Designing a nanobody against ribonuclease HI

One glutamate stood out on this target: it sat on a strand beside a mostly helical site, where the starting nanobody met it with both hydrogen bonds and packing. The target was ribonuclease HI from Planococcaceae, an enzyme that cleaves the RNA of RNA–DNA hybrids. All structures and binding effects described here were predictions from computer-generated interfaces, and none was measured.

Target sequence: MIEVFVDAATAGSPKVSAVGVFIRGEGHSIKHKEFVGEMDNHVAEFTALIKGLEIAAELTSEMVSIKSDSKVVVDAFEKEFIKNTLYKPLLEEAMKISRTFTYCFIKWIPDSQNRAAHELAGTALRANRKE

Starting nanobody: QVQLVESGGGSVQAGGSLRLSCVASGDTLSILFMGWFRQAPGKEREGVAALFVEDGKTYYADSVKGRFTVSLDNAKNTVYLQMNSLKPEDTALYYCAALRLNRDRDLSRPSQLYWGQGTQVTVSA

The predicted pose of the binder on its target:
């Protein structure tokens, strides 16, 4: 089983964001961080989810467990539905990738259990906010 | 880098029509979606319509369904917003946006949401 931890960091006005992805399991340990520019925190959280799923799809076709501290993302993914027009295409892309796995599930975790992804997002955000 | 240039805004009376255009240029490969957003004075920016580039699937805010149509001309990298039956509450600054996802690990071209400068739409009663 591959575990995929995703998080985003957002700051400023206008809001700018970065994403963090940590993947472990089946002999893998992968860290991804990426500044994603002007977007709100929910768009960034969905972007982190998509990036995490894409990296996991390069590693396995079997079992993926996603971990997120965003209730919006977890609820949308579980229900396969979200009303907001900005988030719908992001959810659709995430669902498309998830269907390439034999099993794919998501779990909400508190932010204290998501520190690796949080630090990755925070590092990418700080590196790009002032430059 | 992606650049977005909107056009087609203006003033109309309620019940009128406008067509907005947004031309994308630069690194337009890997664009996931393009869409239209709007911001009225004193309000947060909200999504109006979006189009998923791969299969052309469209999404609309409930407030514009049946009145607005989003479409894409792939050959011109241009997204359109046809706005019919306009109401005063449609008055806003309309922005084009494009989400480019970096599908590989090459961070020289990072994932990003790009915004145009906006075009004003004003609908008088």
């Amino acid at each position: 089983m591959i575990e995929v931890f995703v998080d985003a960091a957002t700051a400023g006005s206008p809001k700018v964001s970065a994403v963090g992805v940590f993947i472990r399991g089946e002999g893998h340990s992968i860290k991804h961080k990426e500044f994603v520019g002007e977007m709100d925190n929910h768009v960034a959280e969905f972007t982190a989810l998509i990036k995490g799923l894409e990296i996991a799809a390069e590693l396995t076709s079997e079992m993926v467990s996603i971990k997120s501290d965003s209730k919006v993302v977890v609820d949308a993914f579980e229900k396969e539905f979200i009303k907001n027009t900005l988030y719908k295409p992001l959810l659709e892309e995430a669902m498309k990738i998830s269907r390439t796995f034999t099993y794919c599930f998501i779990k909400w975790i508190p932010d204290s259990q998501n520190r690796a992804a949080h630090e990755l997002a925070g590092t990418a955000l700080r590196a790009n906010r002032k430059e | 880098q992606v650049q977005l240039v909107e056009s087609g805004g203006g003033s109309v009376q309620a019940g009128g029509s406008l067509r907005l255009s947004c031309v994308a240029s630069g690194d337009t490969l890997s664009i996931l979606f393009m869409g239209w957003f709007r911001q009225a004075p004193g309000k947060e920016r909200e999504g109006v319509a979006a189009l998923f580039v791969e299969d052309g699937k469209t999404y609309y805010a409930d407030s514009v369904k049946g009145r607005f149509t989003v479409s894409l001309d792939n050959a011109k990298n241009t997204v359109y917003l046809q706005m019919n039956s306009l109401k005063p509450e449609d008055t806003a600054l309309y922005y084009c946006a494009a989400l480019r996802l970096n599908r590989d690990r090459d961070l020289s071209r990072p994932s990003q949401l790009y915004w145009g400068q906006g075009t004003q739409v004003t609908v008088s009663a």

Residues are numbered sequentially along each chain, not by an antibody scheme. The strand glutamate was the target's Glu34, contacted by the binder's CDR3 loop. CDR1 and CDR2 lay against the target's Leu86 and the helix carrying Pro89, Glu93 and Lys96. Each candidate carried one or more swaps in the binder and was compared with the template, meaning the best design up to that point.

Candidate 1. Once Y59I, L101Y and L113G were introduced, the nanobody became a weaker binder in the prediction. In the template, the binder's Tyr59 in CDR2 had rested on target Lys88 and Pro89, while its CDR3 residues Leu101 and Leu113 had touched target Ile50 and Met39, respectively. The variant could not be placed reliably, so its contacts were unknown and no single swap could be blamed.

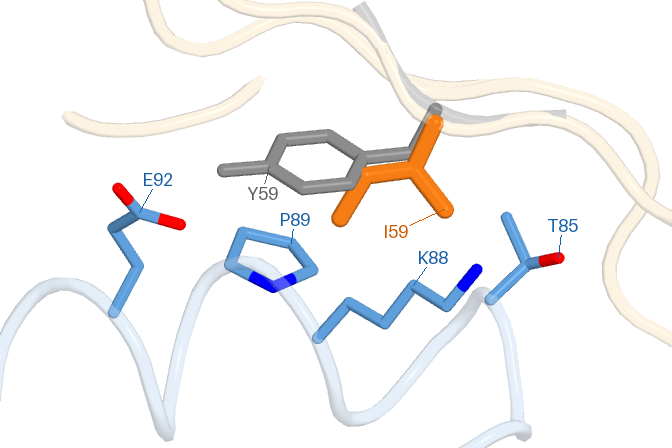
Y59I laid onto the earlier design's pose near target Lys88 and Pro89, with the old side chain gray, the new one orange and target residues blue. The close-ups each come from a single predicted structure, whose polar contacts are dashed; the discussion ignores those that don't recur across predictions.

Candidate 2. The F52L variant was predicted to bind far more tightly than the template. In CDR2, the binder's Phe52 had leaned on target Glu93, whereas leucine settled against Pro89 and Glu92. The salt bridge to target Lys96 also passed from the binder's Glu54 to its Asp55. A smaller, branched side chain probably fitted this helix face better than a rigid ring. This candidate became the template.

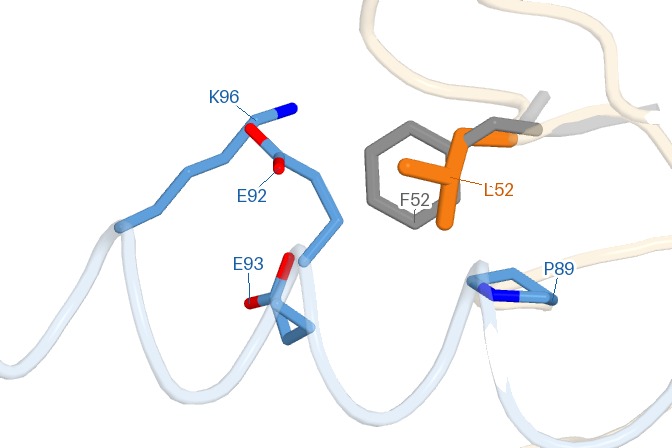
F52L beside target Pro89, Glu92, Glu93 and Lys96.

Candidate 3. For Q112K, the computed verdict was a setback. The binder's Gln112 in CDR3 had lain against target Val36 and Gly37, but lysine only grazed Val36. The lost packing may have mattered in this template, with no salt bridge formed to repay it.

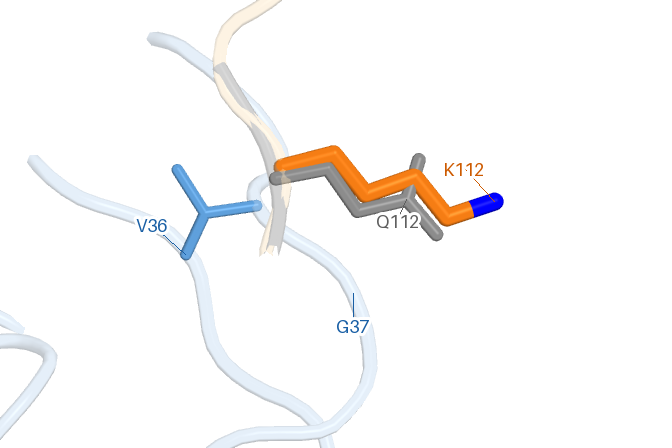
Q112K beside target Val36 and Gly37.

Candidate 4. Bearing L32Q and E54D, the nanobody was expected to bind much less strongly. The binder's Leu32 in CDR1 had packed against target Glu93, and its Glu54 had sat near that same negative charge. The swaps made the first position polar and left the second acidic, but without a dependable pose their effects could not be traced.

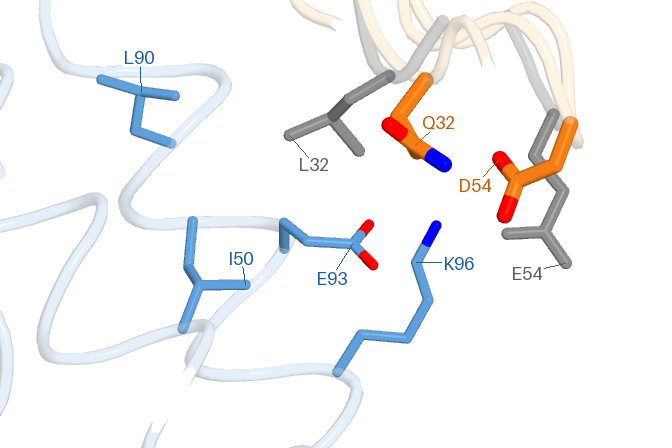
L32Q and E54D near target Leu90, Glu93 and Lys96.

Candidate 5. Binding with L107S worsened in the model. The binder's Leu107 in CDR3 had rested against target Glu34, while serine made no lasting contact, and binder Gln112 also slipped off target Val36. A glutamate offers a nonpolar stem as well as a charged tip, and serine was probably too small and polar to cover that stem.

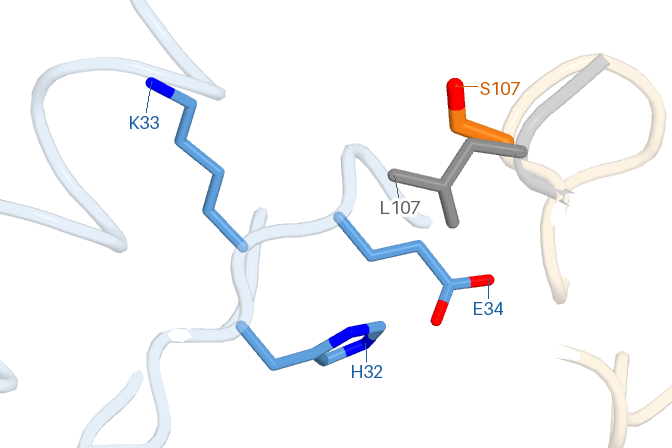
L107S beside target His32, Lys33 and Glu34.

Candidate 6. Once R105Y, S111T and Q112K were introduced into CDR3, the nanobody became a far weaker predicted binder. Its Arg105 had formed a salt bridge with target Glu58; tyrosine lay against His32 instead. Binder Thr111 kept serine's hydrogen bonds to target Glu34 and added packing on Val36, while binder Lys112 only brushed Val36 and Met39. The binder's Leu107 and Pro110 also left target Glu34, and its Phe33 left target Leu86. The lost charge pair and packing plausibly contributed, though the swaps were not separated.

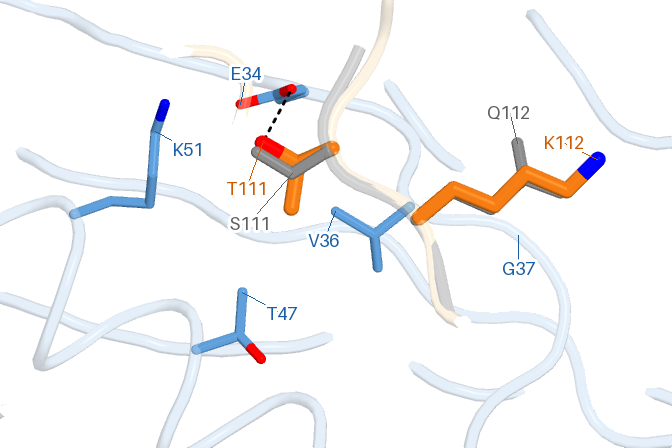
S111T and Q112K near target Glu34, Val36 and Gly37.

Candidate 7. The N102W variant was predicted to bind far less tightly than the template. The backbone hydrogen bond from this CDR3 position to target Lys51 survived, and contacts even appeared elsewhere, linking binder Glu54, Leu101 and Ser111 to target Lys96, Ile50 and Lys51, respectively. The contacts did not explain the result, although the bulky ring may have strained the loop.

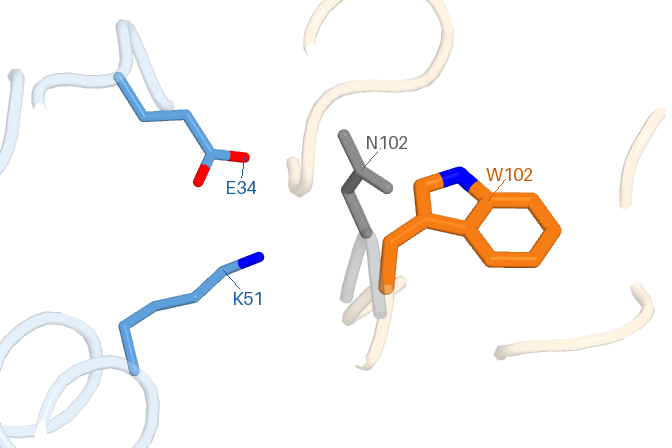
N102W near target Glu34 and Lys51.

Candidate 8. For L32N, R103N and L113I, the computed verdict was a large setback. In the template, binder Leu32 had touched target Glu93, and binder Arg103 in CDR3 had formed salt bridges with target Glu54 and Glu93. Binder Leu113 had rested on target Met39. The swaps removed a positive charge and altered nonpolar side chains, but no trustworthy pose emerged to show which change mattered.

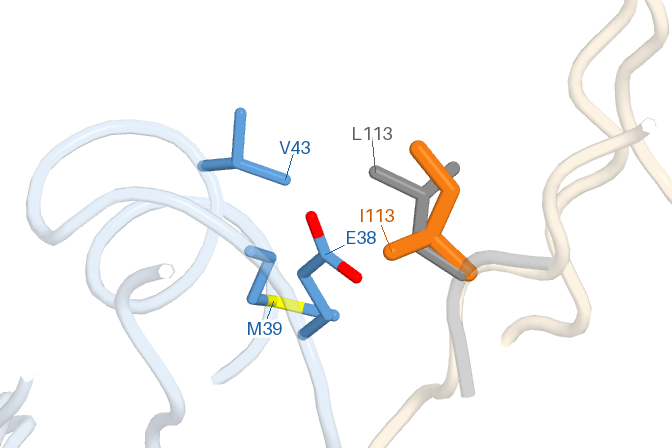
L113I laid onto the earlier design's pose near target Glu38, Met39 and Val43.

Candidate 9. Bearing L52R, R105N and L107P, the nanobody was expected to bind less strongly. Binder Arg52 kept leucine's packing on target Pro89 and Glu92 and paired with Glu93, but it also brought a positive charge close to Lys96, whose partner reverted from binder Asp55 to Glu54. Binder Asn105 traded the salt bridge with target Glu58 for a hydrogen bond to Lys51. Neither the new Pro107 nor Pro110 of the binder held target Glu34. Together, these costs apparently outweighed the new salt bridge.

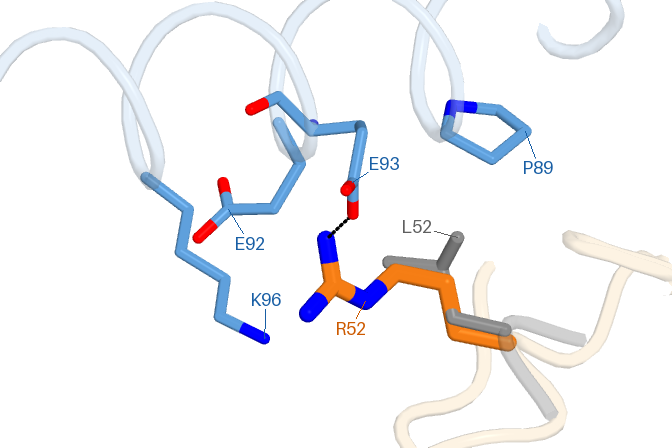
L52R beside target Pro89, Glu92, Glu93 and Lys96.

Candidate 10. Binding with F33L, L52M and S111G worsened sharply in the model. The binder's Phe33 in CDR1 had covered target Leu86, Pro89 and Leu90, its Leu52 had met Pro89 and Glu92, and its Ser111 had hydrogen-bonded to Glu34. Removing both an aromatic ring and a hydroxyl could have loosened separate parts of the interface, but the pose was too uncertain to confirm this.

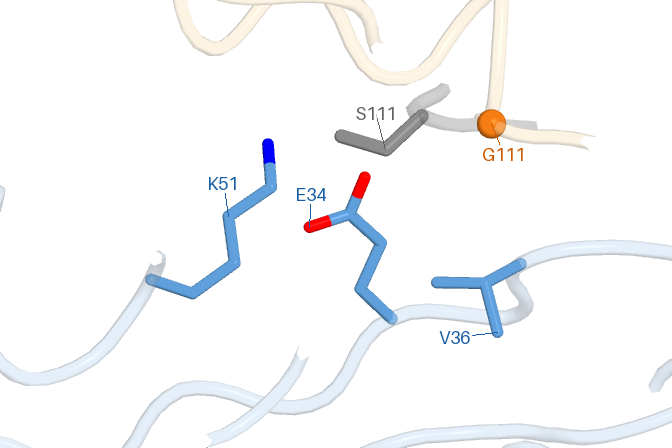
S111G near target Glu34, Val36 and Lys51.

Candidate 11. Once E54V and L99Y were introduced, the nanobody became a tighter binder in the prediction. In CDR3, binder Leu99 had only skimmed target Met39, Thr47 and Leu90; tyrosine packed against Val43 and Leu90 and hydrogen-bonded to Thr47. Binder Val54 merely grazed target Lys96, but it removed a negative charge beside Glu93. Binder Leu101 gained contact with target Ile50, while binder Gln112 and Trp115 lost their packing on target Val36 and Glu38. Better filling and less repulsion may both have helped. Both swaps entered the template.

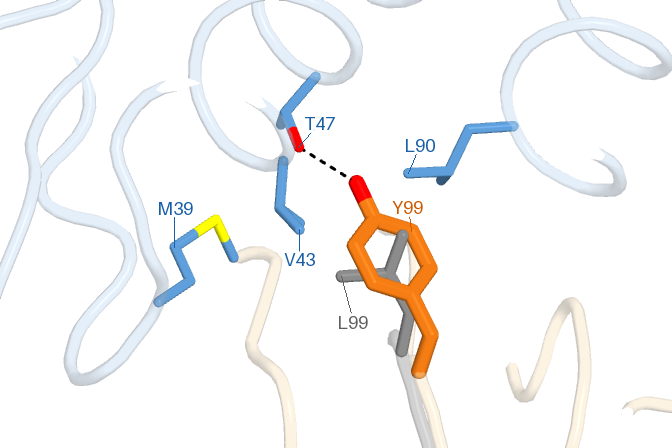
L99Y among target Met39, Val43, Thr47 and Leu90.

Candidate 12. The variant with Y59M, L107A and L113F was predicted to bind far less tightly than the template. Binder Met59 kept tyrosine's contacts with target Lys88 and Pro89 and added Glu92. Binder Phe113 reached target Val43 and Leu86, where leucine had made only glancing contacts nearby. However, binder Ala107 lost target Glu34, and binder Phe33, Tyr99 and Asp55 lost target Leu86, Val43 and Lys96, respectively. The new ring may have displaced existing contacts instead of adding to them.

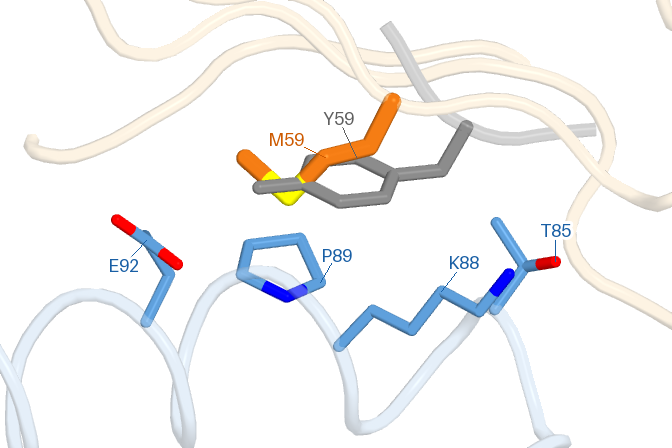
Y59M beside target Lys88, Pro89 and Glu92.

Candidate 13. For N102Y and L107H, the computed verdict was a large setback. Binder Tyr102 lost the backbone hydrogen bond to target Lys51, and binder His107 did not keep leucine's hold on target Glu34. The salt bridge from binder Asp55 to target Lys96 also disappeared, despite new packing by binder Leu101 and Arg103. Both swaps echoed earlier losses, suggesting that position 102 disfavored large rings and position 107 preferred leucine.

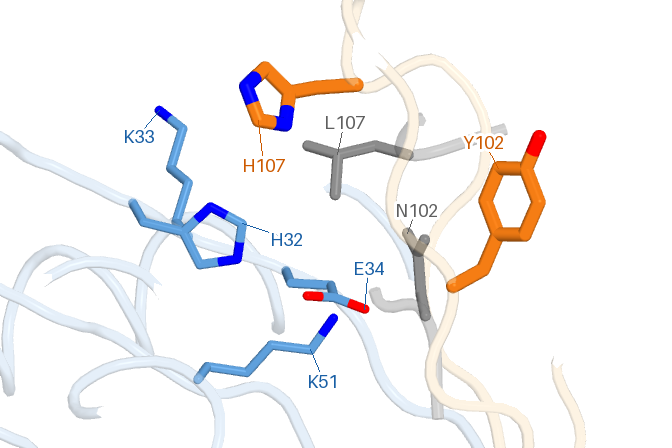
N102Y and L107H near target His32, Glu34 and Lys51.

Candidate 14. Bearing Y59F and R103G, the nanobody was expected to bind with roughly unchanged strength. Binder Phe59 retained target Lys88 and Pro89 and added Glu92, while glycine gave up arginine's salt bridges to target Glu54 and Glu93. New contacts from binder Lys57, Asp104 and Arg105 to target Glu92, Lys51 and His32, respectively, may have compensated, or those salt bridges may have been worth little. The template was retained.

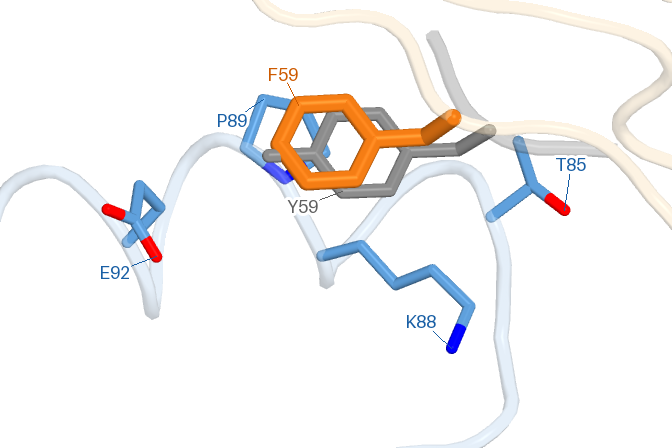
Y59F beside target Lys88, Pro89 and Glu92.

Candidate 15. Binding with V54G, S111T and Q112K improved in the model. Binder Gly54 gave up valine's faint contact with target Lys96. Binder Thr111 preserved the hydrogen bonds to target Glu34 and added packing on Thr47, plausibly through its extra methyl group, although binder Tyr99 lost target Val43. Binder Lys112 only brushed the target, but glutamine had by then done little more, which may explain why a previously costly swap was tolerated. No swap could be credited alone, and all three entered the template.

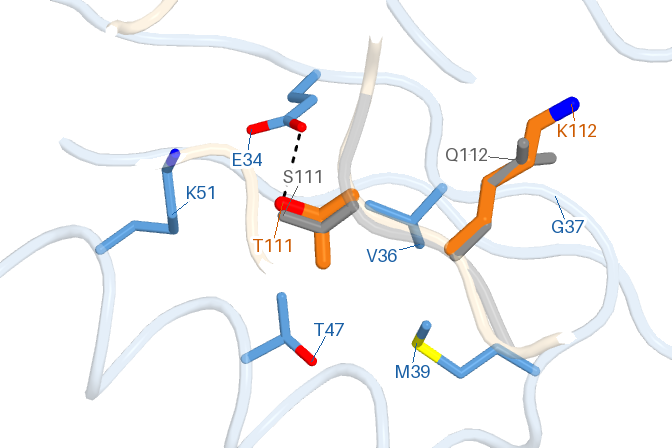
S111T and Q112K near target Glu34, Val36, Met39 and Thr47.

Candidate 16. Once L32R was introduced, the nanobody became a weaker predicted binder. Arginine lay against target Glu93 as leucine had, but formed no salt bridge. Binder Arg103 lost its own bridge to that glutamate, while binder Leu113 regained target Met39. The new charge may have disturbed its neighbor without supplying a replacement.

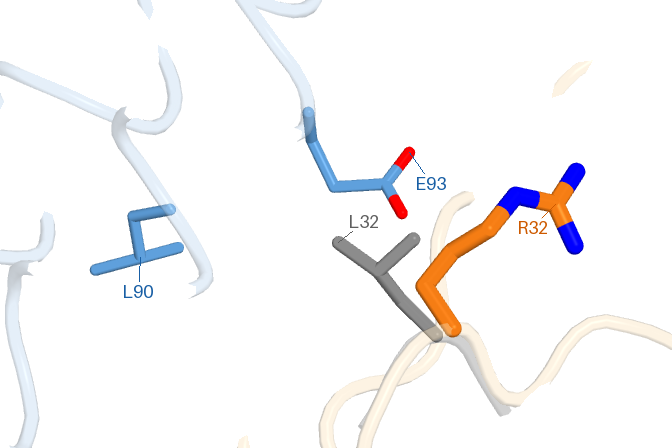
L32R beside target Leu90 and Glu93.

The best design overall was candidate 15, which carried F52L, E54G, L99Y, S111T and Q112K relative to the start. It was predicted to bind far better than the starting nanobody, with a confidently modelled interface.

Final sequence: QVQLVESGGGSVQAGGSLRLSCVASGDTLSILFMGWFRQAPGKEREGVAALLVGDGKTYYADSVKGRFTVSLDNAKNTVYLQMNSLKPEDTALYYCAAYRLNRDRDLSRPTKLYWGQGTQVTVSA

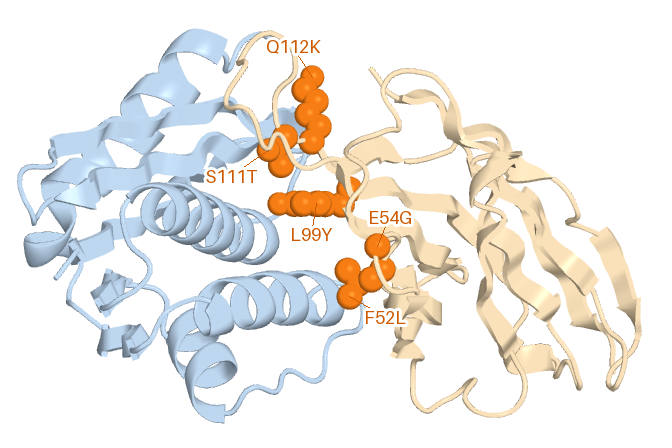
The final complex, with the target pale blue, the binder pale orange and side chains that differ from the start shown as orange spheres.

The predictions favored nonpolar cover for the target's Leu86, Pro89 and Leu90, supplied by binder Phe33, framework Phe37, an aromatic ring at 59 and, most clearly, leucine at 52. Leucine also suited binder position 32, beside target Glu93. The best design put a tyrosine at 99 to reach target Thr47 and Leu90, and a small uncharged residue at 54, though neither was tested alone. Target Glu34 was best served by binder Leu107 and Pro110 for packing and a small hydroxyl-bearing residue at 111 for hydrogen bonding. Charge pairs linked binder Asp55, Lys57 and Arg105 to target Lys96, Glu92 and Glu58, respectively, while the bridges from binder Arg103 appeared replaceable. The predictions disfavored large rings in place of binder Asn102 beside target Lys51, every tested replacement of Leu107, and arginine at 32, even with a target glutamate close by.